# Fitting a nanobody to a Bacillales adhesin

A methionine sits on a helix of this Bacillales adhesin, beside strands bearing valine, leucine and phenylalanine and near a loop rich in acidic residues. Together they form the target site for our binder, a 115-residue nanobody. The structures and binding effects described here may be plausible, but all are computed and none is measured.

Target sequence: MIITDQAKSYIEKMMKENGEINLRFTFEGIGCCGPNFGVTLSEQQEDDKVEIINGINVSVDKRVVDATENITLDFEGTEEDGGLVFQNNNSCC

Starting nanobody: QLQLVESGGGLVQAGGSMRLSCAASRNIILNTMGWHRQAPGKQRELVAKIGFKRTYYADSVKGRFTISRDNTKNTVYLQMNSLKVEDTAVYYCAARYNGQPWAYWGQGTQVTVSS

Numbering is sequential along each chain, with no antibody scheme. The nanobody's binding loops are CDR1, CDR2 and CDR3. Each design is made from, and compared with, the best so far, called the incumbent.

## CDR1 and CDR3 along the target's strands

The binder's N27, in CDR1, rests against target T40 and hydrogen bonds to it and to the backbone of L41. What happens when N27G removes its side chain?

Result: The predicted effect is strongly negative, and the model finds no reliable placement for the nanobody. Glycine lacks the amide and adds flexibility, so the loop probably seats less well.

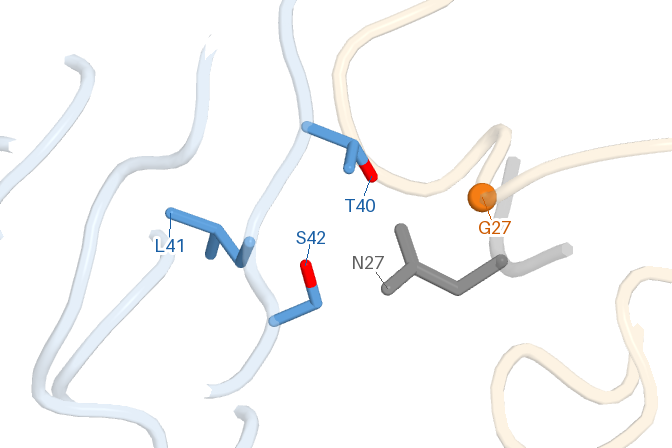
N27G beside target T40, L41 and S42, with the old side chain gray, the new residue orange and target residues blue, as in all close-ups. Only one of the repeated predictions is pictured each time, with dashes for its possible hydrogen bonds; some don't hold up in repeat predictions, and the text doesn't count them.

In CDR3, N98 hydrogen bonds to the backbone of target E76 and touches G83. How does N98P fare?

Result: It ranks about the same, and the incumbent stays. Proline lies against target V39 and L84, while binder Y97 trades its V39 backbone bond and F86 contact for a hydrogen bond to target E28. The gains and losses may cancel.

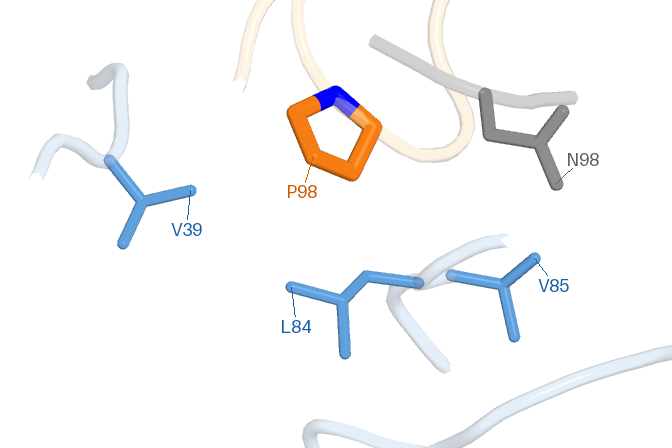
N98P near target V39, L84 and V85, with the old binder overlaid on the new pose.

Binder Y97 lies across target G38, V39 and F86, Y104 touches target E28, and N27 meets target T40 and L41. What do N27I, Y97E and Y104H do together?

Result: The design is much less likely to bind, by the model, and yields no dependable complex. A charged glutamate may suit the nonpolar V39 and F86 poorly, but any of the changes could be responsible.

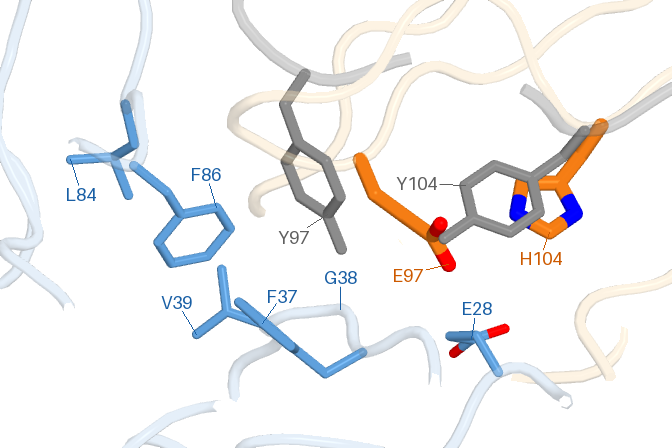
Y97E and Y104H with target E28, G38, V39 and F86.

Binder G99 makes no lasting target contact, while its neighbour N98 reaches target E76 and G83. What if N98P is paired with G99F?

Result: The ranking is essentially unchanged, so neither is kept. P98 touches target G83, and F99 meets target E76 and G82. The added packing may just offset the lost hydrogen bond.

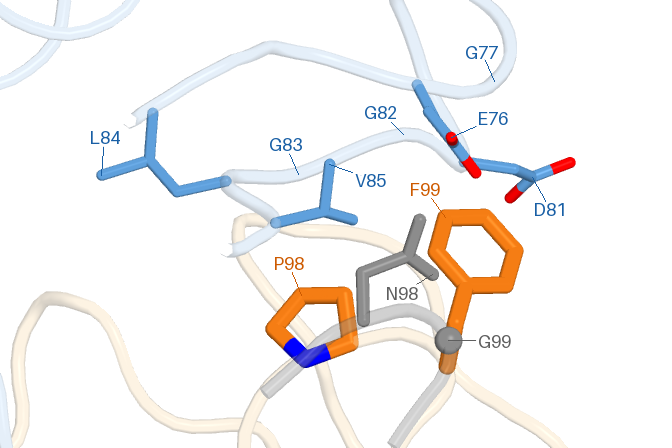
N98P and G99F beside target E76, G82 and G83.

L30, in CDR1, nestles among the target's helix methionine, M14, and its strand residues V39, T40, L41 and L84. What does the isomeric swap L30I do?

Result: It is predicted to impair binding severely, leaving no trustworthy structure to inspect. Isoleucine is similarly hydrophobic but branches closer to the backbone, which suggests that shape matters here.

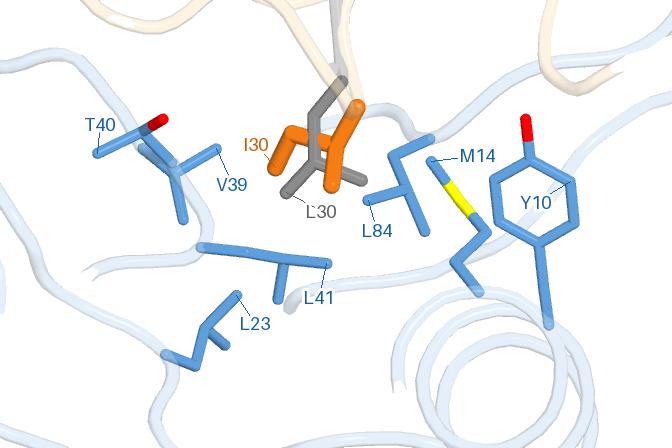
L30I among target M14, V39, T40, L41 and L84.

## CDR2 between the helix and the acidic loop

Binder F52 leans on target K13, M14 and E17, R54 touches target D81, and G99 has no regular partner. How do F52H, R54G and G99F fare as a set?

Result: The modelled interface improves, and this design becomes the incumbent. H52 keeps the M14 contact and hydrogen bonds to E17, which phenylalanine's ring cannot do. G54 bonds backbone to backbone with target E80, and F99 rests on target E76 and G77. Glycine may let CDR2 approach the acidic loop more closely, although no single change can claim the gain.

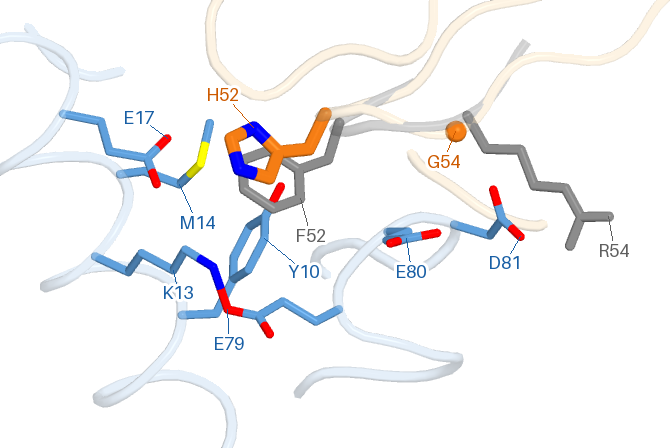
F52H and R54G with target K13, M14, E17, E80 and D81.

## The hydrophobic patch and its rim

Binder N27 still hydrogen bonds to target T40 and L41. What does an aromatic ring, N27F, do there?

Result: The design ranks far worse and has no convincing docked arrangement. Added bulk serves no better than glycine, suggesting that the position needs asparagine's size or polarity.

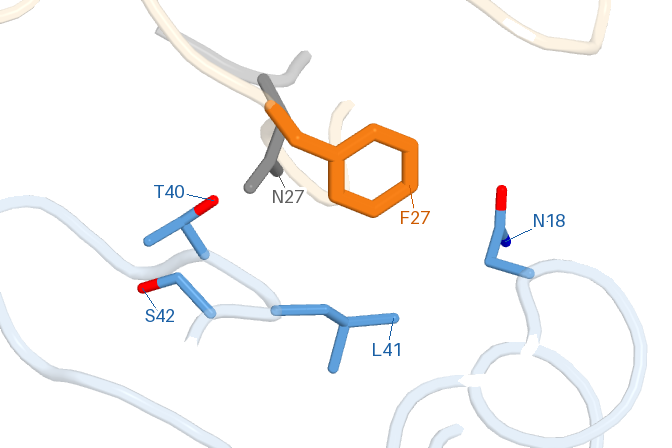
N27F near target N18, T40 and L41.

Binder I29 touches target M14, N18 and L41, K53 pairs its backbone with target E80, and Y97 covers target G38, V39 and F86. What follows from I29F, K53H and Y97I?

Result: The predicted effect is large and negative. The model cannot place the binder with any certainty, so contacts cannot tell us which change is responsible.

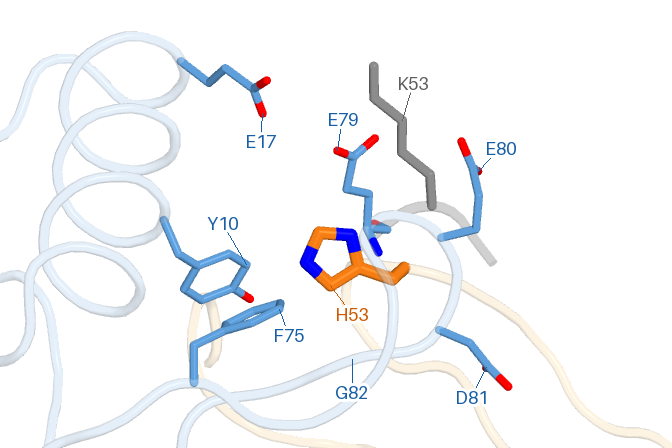
K53H beside target E79, E80 and D81.

In this incumbent, binder N98 hydrogen bonds to the backbone of target D81 and touches G82 and G83. How does N98P behave in this setting?

Result: The predicted effect is neutral, and N98 stays. Proline keeps the contacts with the target glycines, and binder K53 gains packing against target E80. The asparagine's hydrogen bond appears dispensable.

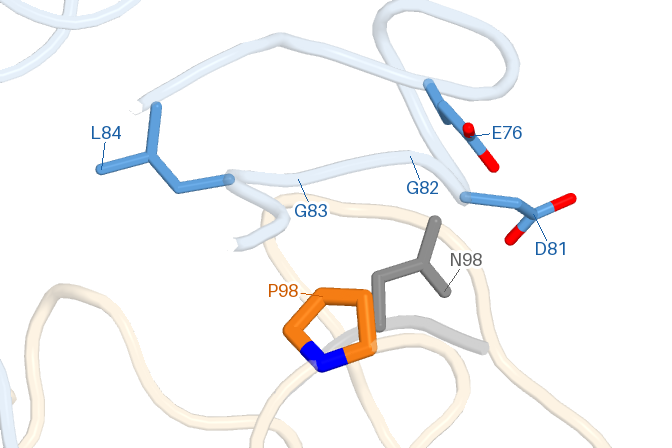
N98P with target D81, G82 and G83.

Binder N27 bonds to target T40 and L41, and I29 sits against target M14, N18 and L41. What about N27I with I29M?

Result: Binding becomes far less likely, by the model, with no settled complex. The earlier changes at 27 suggest that losing asparagine could account for this, leaving the methionine's effect unknown.

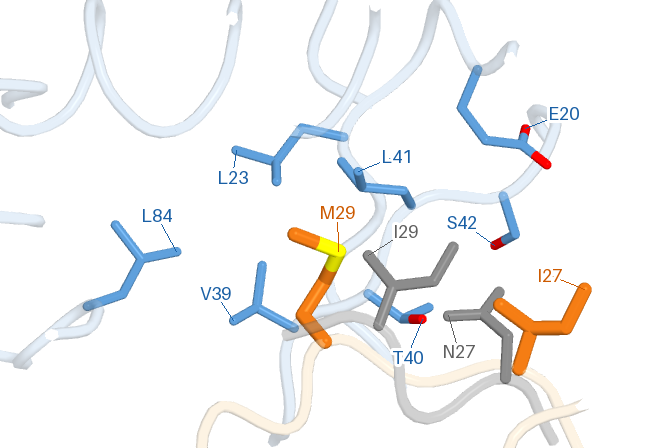
N27I and I29M, overlaid on the earlier design's pose, near target V39, T40 and L41.

R26, in CDR1, forms a salt bridge with target E28, while L30 occupies the patch around target M14 and V39. How does R26S with L30H rank?

Result: It ranks far worse, and no credible binding geometry emerges. Serine cannot form the salt bridge, and polar histidine probably suits the oily patch poorly, but the two costs cannot be separated.

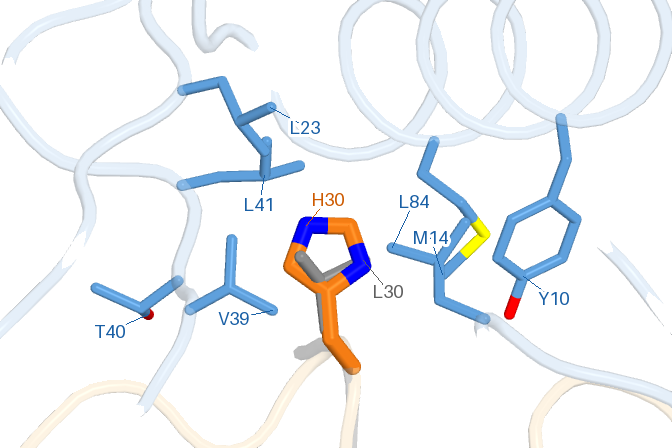
L30H, overlaid on the earlier design's pose, among target M14, V39, L41 and L84.

Binder I29 touches target M14, N18 and L41, while H52 and G54 hydrogen bond to target E17 and E80 respectively. What if I29V accompanies the reversions H52F and G54R?

Result: The modelled interface deteriorates. V29 keeps the same partners, F52 spreads over target Y10, K13, M14 and E17, and R54 returns to target D81. The hydrogen bonds from 52 and 54 disappear, a plausible cause, though valine may contribute.

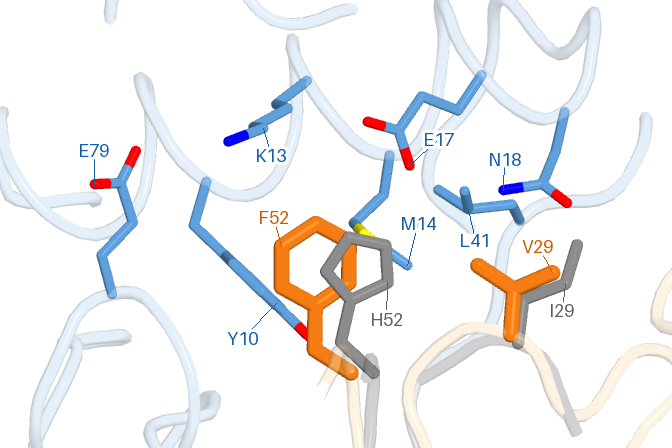
H52F and I29V with target Y10, K13, M14, E17, N18 and L41.

Valine is close to asparagine in size. What does N27V do where the binder hydrogen bonds to target T40 and L41?

Result: It is predicted to impair binding greatly, and the nanobody's position becomes uncertain. Tiny, bulky and mid-sized replacements all fare badly, so asparagine's polarity or its backbone preferences probably matter beyond size.

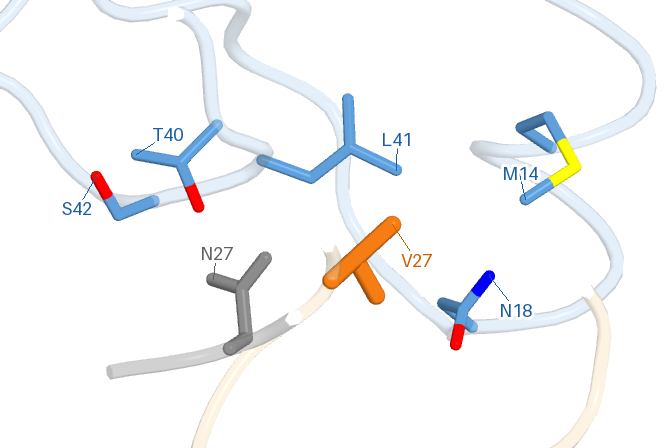
N27V beside target T40, L41 and S42.

## Charges at the acidic loop and the strands

K53, in CDR2, hydrogen bonds to target E80 backbone to backbone. What happens when K53E reverses its charge?

Result: The modelled interface deteriorates sharply. E53 lies against target E80 and D81, close to D81's negative charge, and the binder loses the bonds from H52 to E17 and from G54 to E80. Repulsion from the acidic loop probably unsettles CDR2.

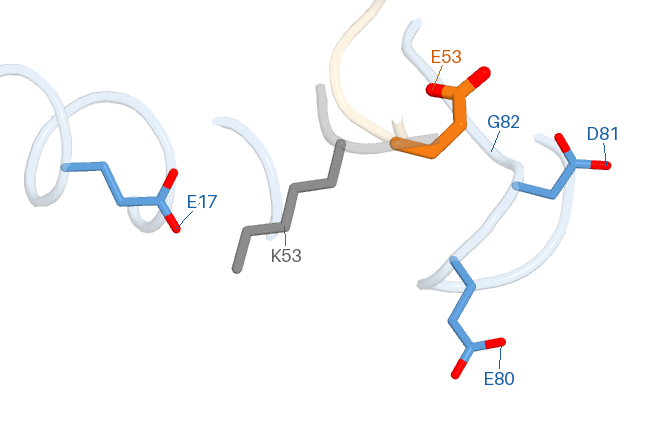
K53E with target E17, E80 and D81.

Binder Y97 covers target G38, V39 and F86 and hydrogen bonds to the V39 backbone. What is the effect of Y97K?

Result: The predicted effect is strongly negative, with no well-defined complex. Lysine replaces a flat ring with a flexible, charged chain, likely a poor match for this nonpolar surface.

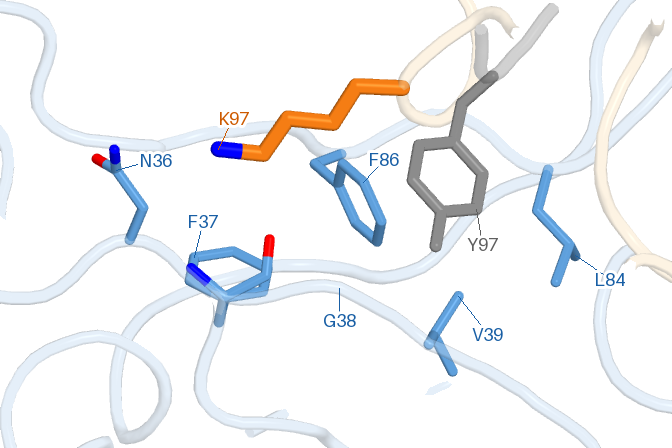
Y97K, overlaid on the earlier design's pose, near target G38, V39 and F86.

## From the target's helix across to E28

Binder I29 rests on target M14, N18 and L41, while Y104 now only grazes target E28. How do I29A and Y104W fare together?

Result: The pair is predicted to improve binding, and both enter the incumbent. W104 presses against E28 and hydrogen bonds to it, while A29 only brushes its former partners. Tryptophan's larger ring and NH donor may suit the glutamate, but neither change is tested alone. Binder N27 also exchanges its side-chain hydrogen bonds for packing on target L41, so those bonds cannot fully explain its importance.

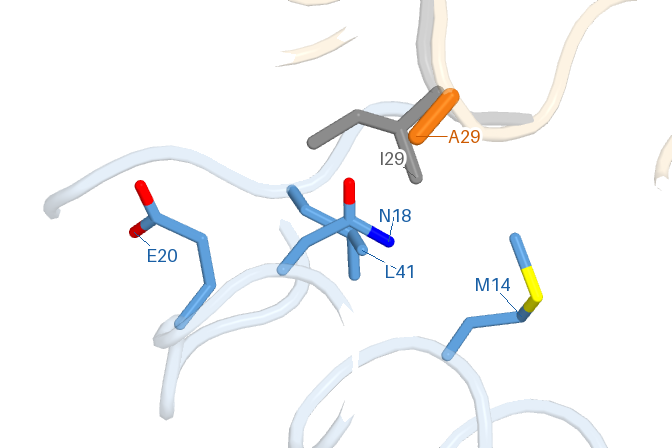
I29A near target M14, N18 and L41.

Binder R26 pairs with target E28, L30 sits between target M14 and the strands, and Y97 lies on target V39 and F86. What do R26N, L30M and Y97L do?

Result: The design ranks far worse, and the model offers no reliable docking. Keeping 30 and 97 hydrophobic may not be enough, though the loss of R26's charge clouds that reading.

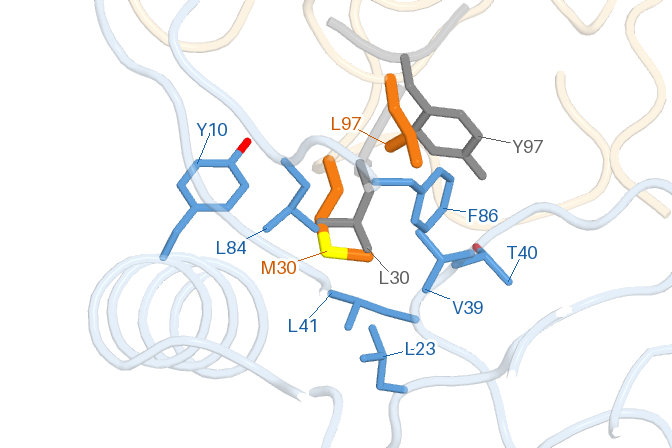
L30M and Y97L with target V39, L41, L84 and F86.

## The flanks at target D81 and E28

G51, in CDR2, has no persistent contact with the target. What does adding a methyl group, G51A, do?

Result: The design is more likely to bind, by the model, and becomes the incumbent. A51 touches target D81, binder H52 gains packing and a backbone hydrogen bond with target E80, and binder N98 reaches target V85. Alanine may steady CDR2 in a shape that fits the acidic loop.

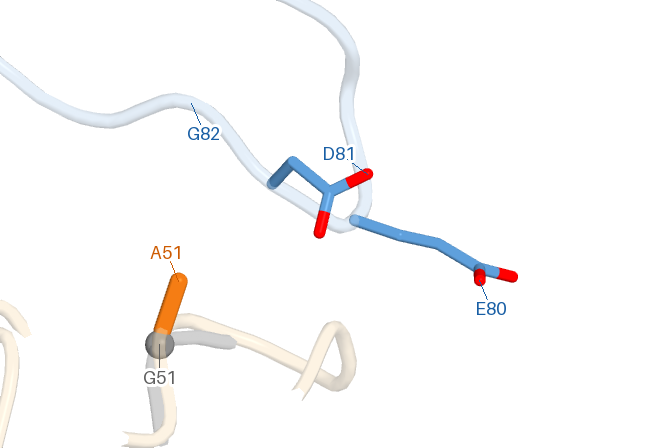
G51A beside target E80, D81 and G82.

Target E28 receives a salt bridge from binder R26 and a hydrogen bond and packing from W104. What happens with R26S and W104L?

Result: The predicted effect is negative, and the incumbent stands. Neither new residue stays in contact with the target, probably because serine is short and uncharged and leucine's side chain cannot donate a hydrogen bond.

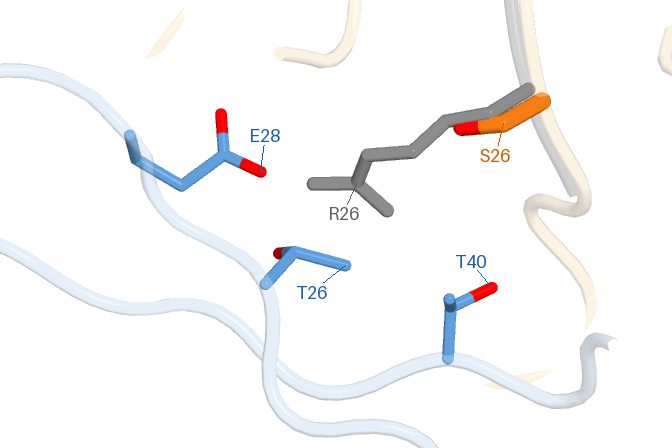
R26S near target T26, E28 and T40.

## The whole interface

The best design carries I29A, G51A, F52H, R54G, G99F and Y104W. It ranks far better than the start, and its interface is predicted with confidence.

Final nanobody: QLQLVESGGGLVQAGGSMRLSCAASRNIALNTMGWHRQAPGKQRELVAKIAHKGTYYADSVKGRFTISRDNTKNTVYLQMNSLKVEDTAVYYCAARYNFQPWAWWGQGTQVTVSS

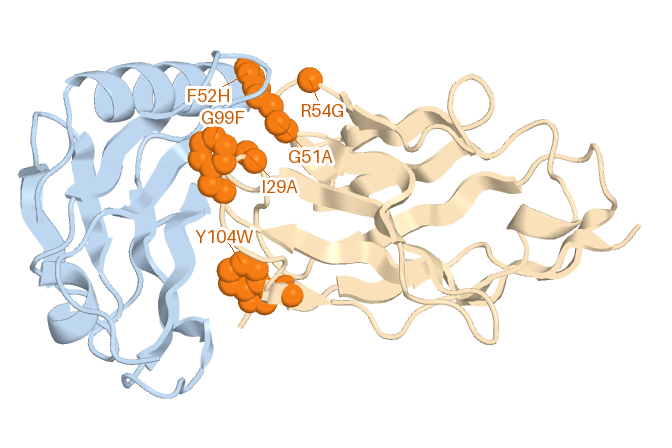
The final complex, with the target pale blue, the binder pale orange and side chains that differ from the start as orange spheres.

The predictions favor three binder anchors: asparagine at 27 against target T40 and L41, leucine at 30 in the hydrophobic patch beside target M14, and tyrosine at 97 over target V39 and F86. Every design that changes any of them ranks far worse, even the conservative L30I.

In CDR2, they favor small residues at 51 and 54, backbone pairing with target E80, and a histidine at 52 that can hydrogen bond to target E17. Target E28 appears best served by arginine at 26 and tryptophan at 104. Position 29 can be small, 98 tolerates proline and 99 accommodates phenylalanine. Of the retained changes, only G51A shows its predicted benefit alone.

By the model, the things to avoid are glycine or hydrophobic residues at 27, a reshaped side chain at 30, a charge at 97, and an acidic residue at 53 facing the target's acidic loop.